# Editing a minibinder against YveG

The starting design is a 78-residue minibinder that sets two helices against a loop-rich surface of UPF0311 protein YveG, from Halobacteria. Every structure and binding outcome here is a computed prediction, with no experimental measurement behind it.

Target sequence, possibly one domain of the protein: MADTRRDRPPEPTFEHAFDVEAEIDPAIEIGDTGDGHRRIIPIAGGTVSGRVEGEVLAAGADYQLFRADRPSTLVAKYAIETTDGDRIYVENEGIRFAPPEVSERIRDGRDVDPDQVYFRSVPSFETAPDLQWLTRSVFVATGVRMPDGVHLAVYRVA

Starting binder sequence: SEEEERDKRAALAKLEPRMERFGKRLQGAPPSEVRTAIIWAERIIRRIQEAPDGDPAQVEVLREFLARMQGELAKALQ

The two are predicted to dock like this:
Amino acid sequence: MADTRRDRPPEPTFEHAFDVEAEIDPAIEIGDTGDGHRRIIPIAGGTVSGRVEGEVLAAGADYQLFRADRPSTLVAKYAIETTDGDRIYVENEGIRFAPPEVSERIRDGRDVDPDQVYFRSVPSFETAPDLQWLTRSVFVATGVRMPDGVHLAVYRVA
Amino acid sequence: SEEEERDKRAALAKLEPRMERFGKRLQGAPPSEVRTAIIWAERIIRRIQEAPDGDPAQVEVLREFLARMQGELAKALQ
Repeated sequence: MADTRRDRPPEPTFEHAFDVEAEIDPAIEIGDTGDGHRRIIPIAGGTVSGRVEGEVLAAGADYQLFRADRPSTLVAKYAIETTDGDRIYVENEGIRFAPPEVSERIRDGRDVDPDQVYFRSVPSFETAPDLQWLTRSVFVATGVRMPDGVHLAVYRVA
Repeated sequence: SEEEERDKRAALAKLEPRMERFGKRLQGAPPSEVRTAIIWAERIIRRIQEAPDGDPAQVEVLREFLARMQGELAKALQ
């Protein structure tokens, strides 16, 4: 009964959805804690382009935790206002991993070669009814970090 | 053009209070936080100077902030 035997679940594909180019303020250093090196990055604004078009609102932050024995964890919480006036709440959780010397440069706020950095995340959304396609799919993002900003390319897992 | 100059003036009006807010926050801040703000400002200055339509007035505001932060760092090292 070959037709009762389940094949592997579908192989995922990725459809580009939109880009976020976040503008950031200077980092707020909590410093070394018992749980790692904590940093908070206020989000000052930015642009969103693609299937979502609009602005990043100046109301959120990225909460970064650096640990020597594992990738950094990043949790960003912020809002987007679309050109039509709809608002989207974003929670984006991910990791950033690089060789130790590159990770130290990031921790110091310096530029790094983005090809040396693994920066991947899983954003989720809460939004108005006419944007519910954002809540009915799983999304992933690739990122490039700079001292003054972050560029995220957001993809729908199809 | 007149619209280009209006846009630059509006951007400066937003930038100046932002820099004043950071200057206040960073006065007496830990050296690592001040260093991070210096690198942040230097990156923005470079981005503006490399842009074909970059506004030198914004660079001047950021350079004033940068000089203040360099002074804060020097005090912390005395």

From helix 1, binder residues R18, F22 and R25 meet the target stretch from I24 to I28. From helix 2, E33 lies against target E29, A37 rests on target P26, and W40 spans the space between that first stretch and target D148. Binder I39, R43, I44, R46 and R47 face the target loops carrying G109 to D111 and P147 to D148.

Each candidate is compared with the parent sequence, meaning the best design so far.

## Candidate 1: R25W

Binder R25 hydrogen-bonds to the backbone of target P26 and A27 and leans on target I28. R25W is likely a large setback. The candidate has no reliable placement on the target, plausibly because a rigid indole cannot reproduce the reach and multiple hydrogen-bond donors of arginine.

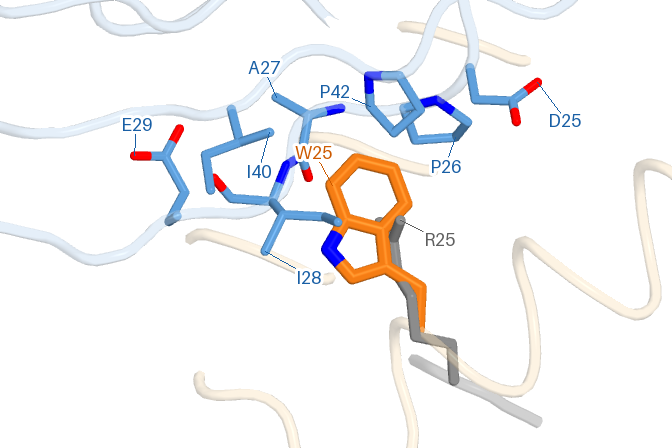
R25W is overlaid on the parent pose near target P26, A27 and I28, with the old side chain gray, the new one orange and target residues blue. Only one of the repeated predictions is pictured each time, with dashes for its possible hydrogen bonds; some don't hold up in repeat predictions, and the text doesn't count them.

## Candidate 2: A37L

The methyl group of binder A37 rests on target P26. Predicted affinity class for A37L: severely compromised. No dependable bound arrangement emerges, and the branched leucine may be too bulky for this close approach.

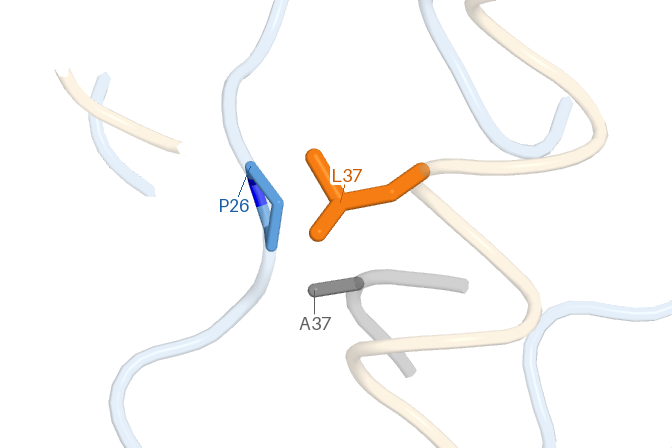
A37L is shown beside target P26.

## Candidate 3: R43S

Binder R43 lies against target P147 and D148, forming a salt bridge with the latter. On this prediction, R43S would make binding much stronger. Serine touches both residues and replaces the salt bridge with a hydrogen bond. A short polar side chain probably fits this loop more easily than a long charged one. R43S enters the parent sequence.

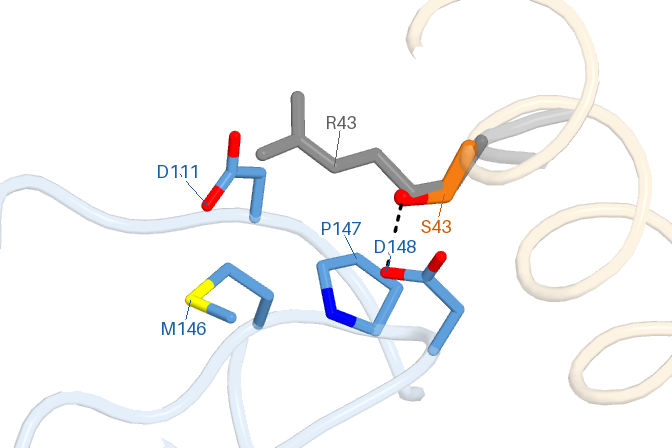
R43S is shown with target P147 and D148.

## Candidate 4: W40F

Binder W40 hydrogen-bonds to the backbone of target I24 and contacts target D25, P26 and D148. The computed binding call for W40F is a large loss. The binder's position becomes uncertain. Phenylalanine lacks the indole NH and has a smaller ring system, so both bonding and packing probably suffer.

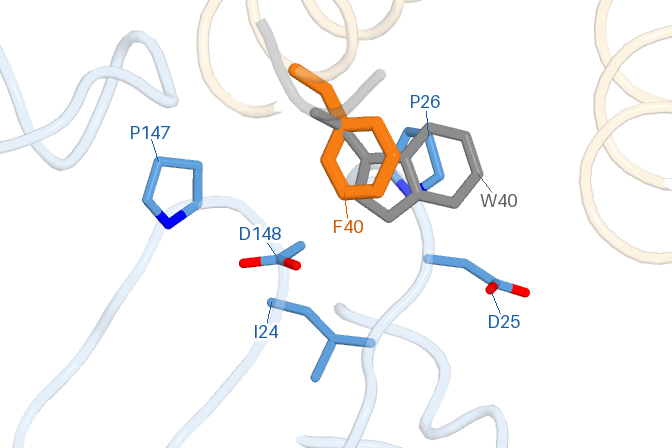
W40F is shown among target I24, D25, P26 and D148.

## Candidate 5: W40L/S43K

Binder W40 links target I24, D25 and P26 with D148, while binder S43 touches target P147 and hydrogen-bonds to D148. W40L/S43K is likely a major setback. No convincing complex results. Leucine gives up the indole and lysine restores a long cation at position 43, and either could be responsible.

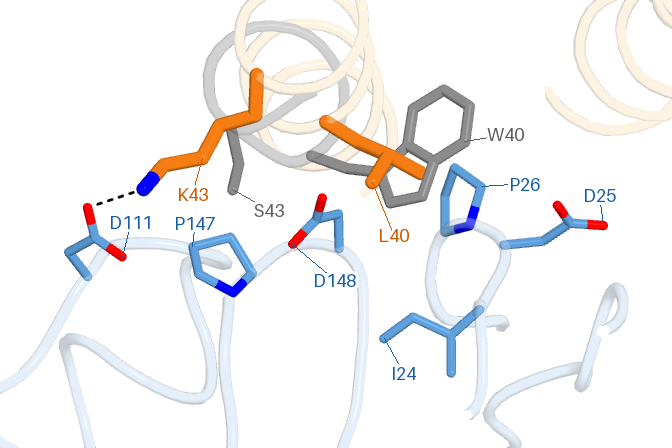
W40L/S43K is shown with target I24, P26, P147 and D148.

## Candidate 6: I39T/S43K

Binder I39 sits against target G109, R110 and P147, and binder S43 against target P147 and D148. Expected affinity class for I39T/S43K: heavily compromised. The binder cannot be placed with confidence. Threonine offers less nonpolar surface and lysine may crowd the loop, but their effects cannot be separated.

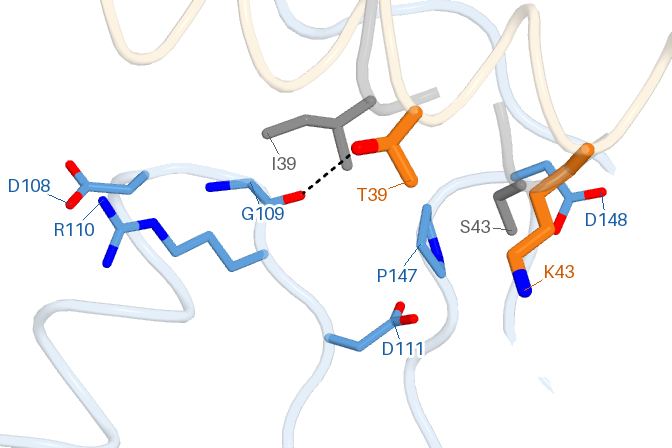
I39T/S43K is shown with target G109, R110, P147 and D148.

## Candidate 7: R18M

Binder R18, on helix 1, forms a salt bridge with target D25. On this prediction, R18M would make binding much weaker. Methionine makes no lasting target contact, although binder R46 gains a salt bridge with target D111. That pair apparently cannot make up for the charge lost opposite D25.

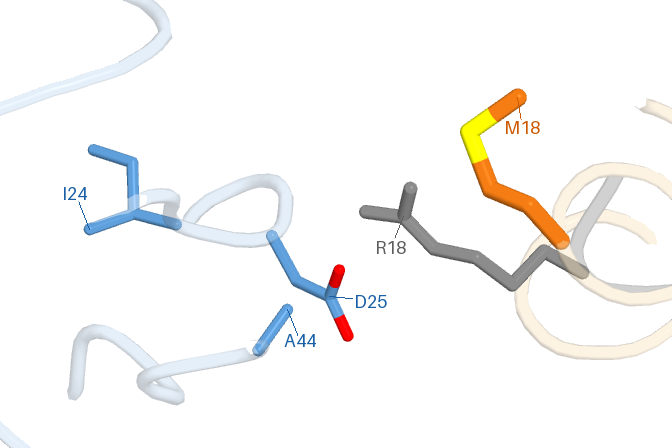
R18M is shown near target I24, D25 and A44.

## Candidate 8: D7R/S32R

Binder D7, on helix 1, has no stable target contact, and S32, on helix 2, only grazes target E29. The predicted binding call for D7R/S32R is a gain. R7 remains unengaged, while R32 lies along target E29 and H37 and forms a salt bridge with target D108, despite the like charge of target R107 nearby. The contacts suggest a role for position 32, but neither edit is tested alone. Both are carried forward.

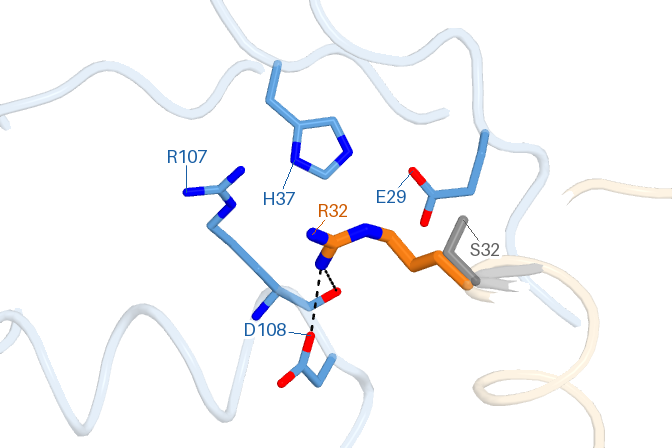
S32R is shown with target E29, H37, R107 and D108.

## Candidate 9: A37M

Binder A37 contacts only target P26. A37M is likely a setback. Methionine keeps that contact, and binder R21 gains a salt bridge with target D25, but binder R25 comes away from target I28. The extra length may shift how the helices sit.

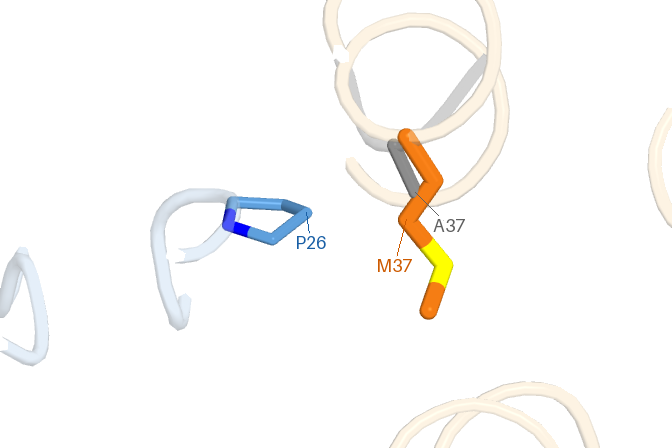
A37M is shown next to target P26.

## Candidate 10: R32S/W40F

Binder R32 engages target E29, H37 and D108, and binder W40 engages target I24, D25, P26 and D148. Modelled affinity class for R32S/W40F: severely compromised. There is no trustworthy pose to inspect. W40F alone has a similar effect in candidate 4, so the cost of R32S cannot be read here.

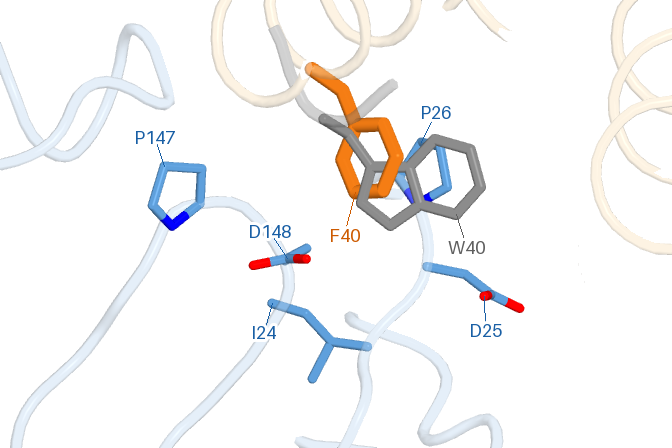
The W40F edit is shown with target I24, D25, P26 and D148.

## Candidate 11: W40F

In the parent sequence, now carrying R7 and R32, binder W40 still bonds to the target I24 backbone and covers target D25, P26 and D148. On this prediction, W40F would make binding far weaker. The placement is again unreliable, which suggests that the R32 contacts cannot substitute for the indole.

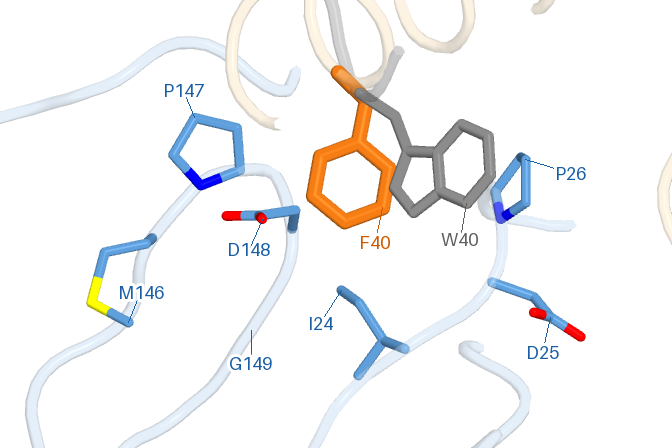
W40F is overlaid on the parent pose near target I24, P26 and D148.

## Candidate 12: F22L

Binder F22, on helix 1, presses against target D25 and P26. The computed binding call for F22L is a gain. Leucine touches the same two residues, so the contacts do not explain the difference, though a smaller aliphatic group may settle more comfortably over the proline. F22L joins the parent sequence.

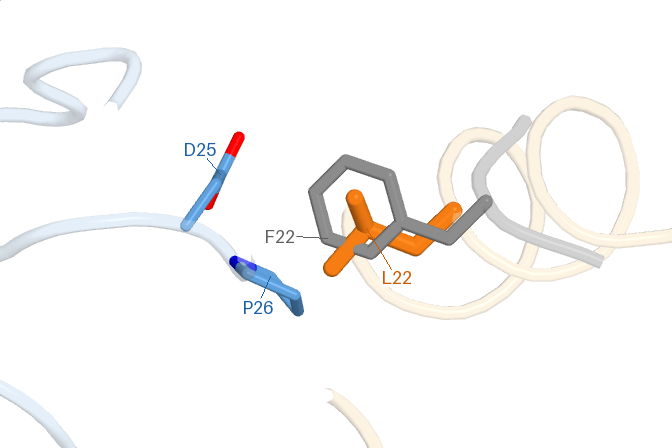
F22L is shown beside target D25 and P26.

## Candidate 13: E2R/W40F

Binder E2, at the start of helix 1, makes no persistent target contact, while W40 meets target I24, D25, P26 and D148. E2R/W40F is likely a large setback. No well-defined complex appears. Losing the tryptophan is probably enough to account for this, leaving the effect of E2R unknown.

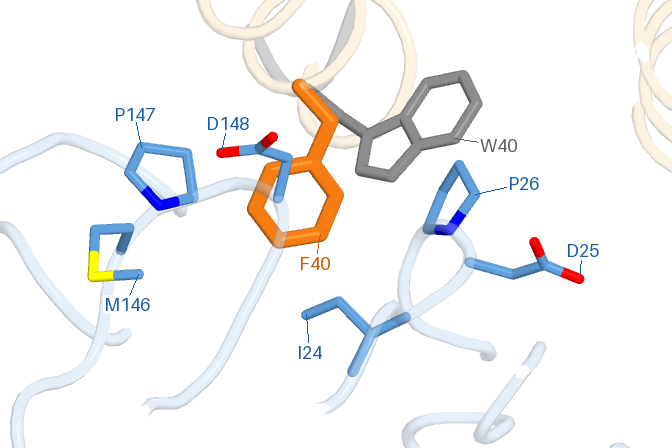
The W40F edit is laid onto the parent pose beside target I24, D25, P26 and D148.

## Candidate 14: R18K

Binder R18 pairs with target D25 and hydrogen-bonds to the backbone of target I24. Predicted affinity class for R18K: compromised. Lysine keeps the salt bridge but loses the backbone bond. Together with the larger penalty for methionine, this suggests that the charge and the extra donors of arginine both contribute.

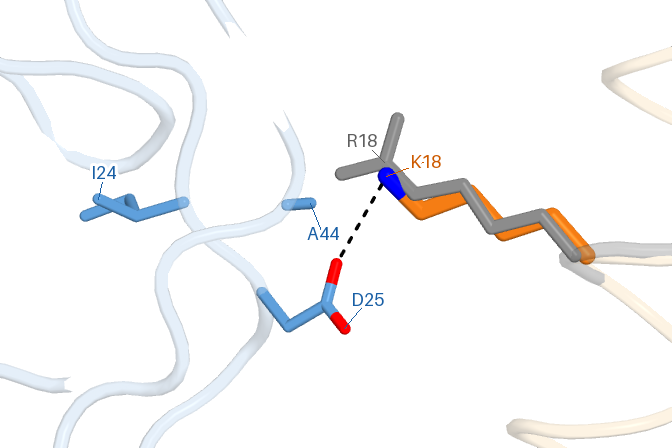
R18K is shown with target I24, D25 and A44.

## Candidate 15: W40F

With L22 in the parent sequence, binder W40 retains its bond to target I24 and its packing with target D25, P26 and D148. On this prediction, W40F would make binding much weaker. The candidate finds no credible seat, so the need for tryptophan appears to hold with either residue at position 22.

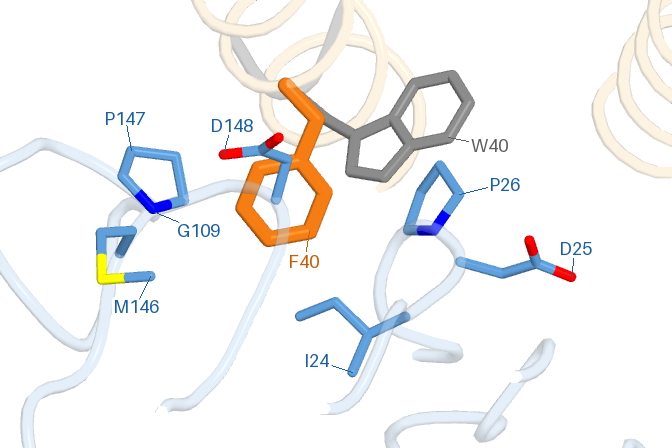
W40F is superimposed on the parent pose among target I24, P26, P147 and D148.

## Candidate 16: L22F/A37G

Binder L22 touches target D25 and P26, and binder A37 meets the same proline. The modelled binding call for L22F/A37G is a large loss. F22 keeps both contacts, but G37 hardly reaches P26. Binder R32 loses its packing with target E29 and H37, and binder E33 loses a hydrogen bond to the E29 backbone. Glycine may leave a gap and loosen helix 2, though undoing F22L probably shares the cost.

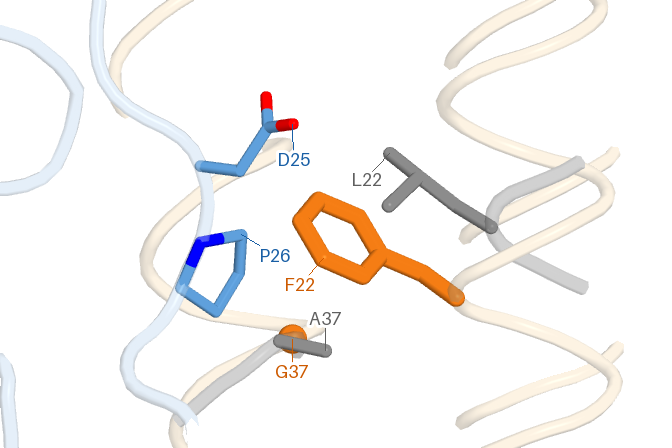
L22F/A37G is shown with target D25 and P26.

## Candidate 17: A37N

Binder A37 offers a small nonpolar surface to target P26. A37N is likely a major setback. Asparagine still touches the proline, but binder R25 loses its bond to target A27 and its contact with I28, and binder R32 leaves target E29. A larger, polar group against the proline ring may unsettle both helices.

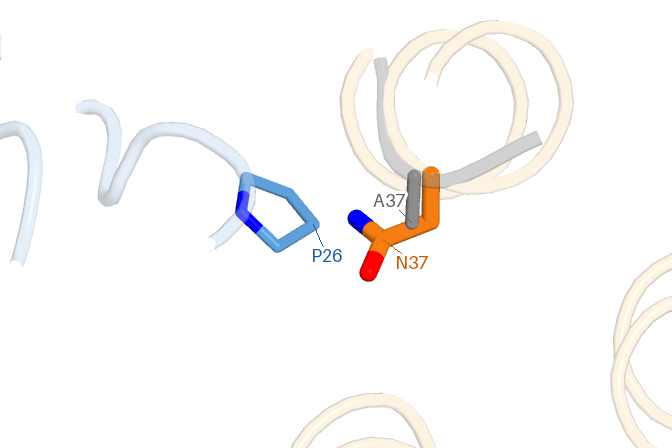
A37N is shown against target P26.

## Candidate 18: R32Y

Binder R32 contacts target E29 and H37, pairs with D108, and hydrogen-bonds to the backbone of the like-charged target R107. Expected affinity class for R32Y: essentially unaltered. Tyrosine keeps the E29 contact and the R107 bond, and both touches and hydrogen-bonds to D108. Elsewhere, binder I39 and S43 lose packing with target P147 and D148, respectively. Relief of charge repulsion may offset these losses and the missing salt bridge. The parent sequence keeps R32.

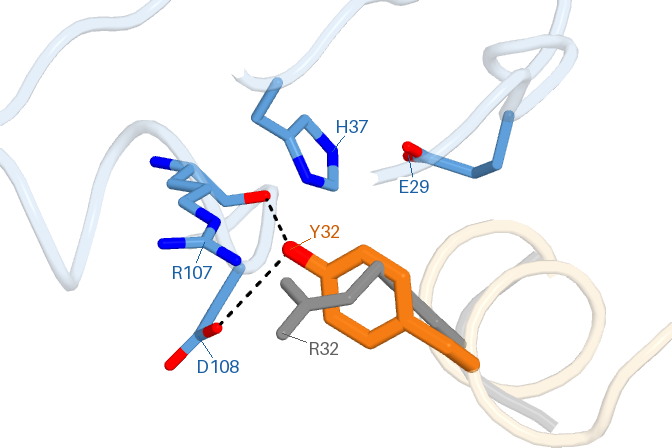
R32Y is shown among target E29, H37, R107 and D108.

## Candidate 19: T36Y

Binder T36, on helix 2, only brushes target A27, D108 and G109. On this prediction, T36Y would leave binding about the same. Tyrosine packs against all three and target P26, and the contacts do not explain why this brings no benefit. The parent sequence keeps T36.

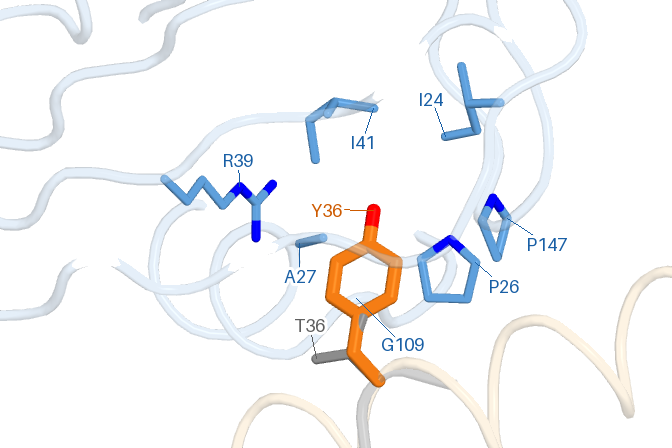
T36Y is shown with target P26, A27 and G109.

## The resulting design

The best design overall is candidate 12, which carries D7R/F22L/S32R/R43S. It is predicted to bind far better than the start, with a confidently modelled interface.

Final binder sequence: SEEEERRKRAALAKLEPRMERLGKRLQGAPPREVRTAIIWAESIIRRIQEAPDGDPAQVEVLREFLARMQGELAKALQ

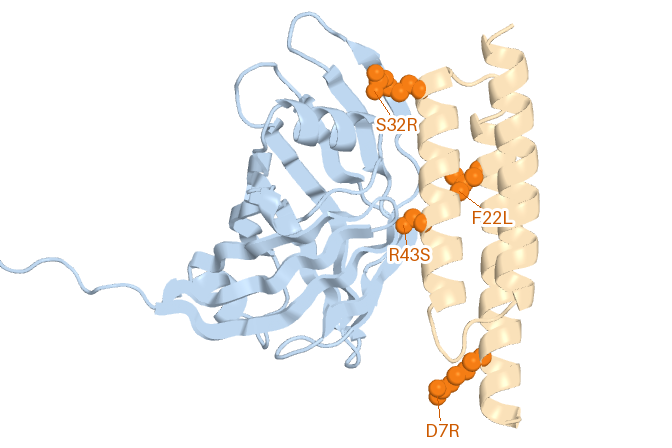
The final complex is shown with the target pale blue, the binder pale orange and the side chains that differ from the start as orange spheres.

## What YveG asks of a binder

The predictions favor hydrogen-bond donors along the target backbone from I24 to A27. Binder W40, R18 and R25 supply them, and R18 also pairs with target D25. Around target P26, modest nonpolar side chains fare best: leucine at binder position 22 and alanine at 37.

Opposite target P147 and D148, the predictions prefer serine to arginine at binder position 43, with I39, I44 and R47 making the surrounding contacts. At binder position 32, arginine and tyrosine both reach target E29, R107 and D108 and serve about equally.

The edits to avoid, on these predictions, are replacing W40 even with phenylalanine, giving up arginine at 18 or 25, and enlarging A37. A37G, I39T and S43K also fare poorly, although each appears only alongside another edit. Extra contact at position 36 brings no clear predicted gain.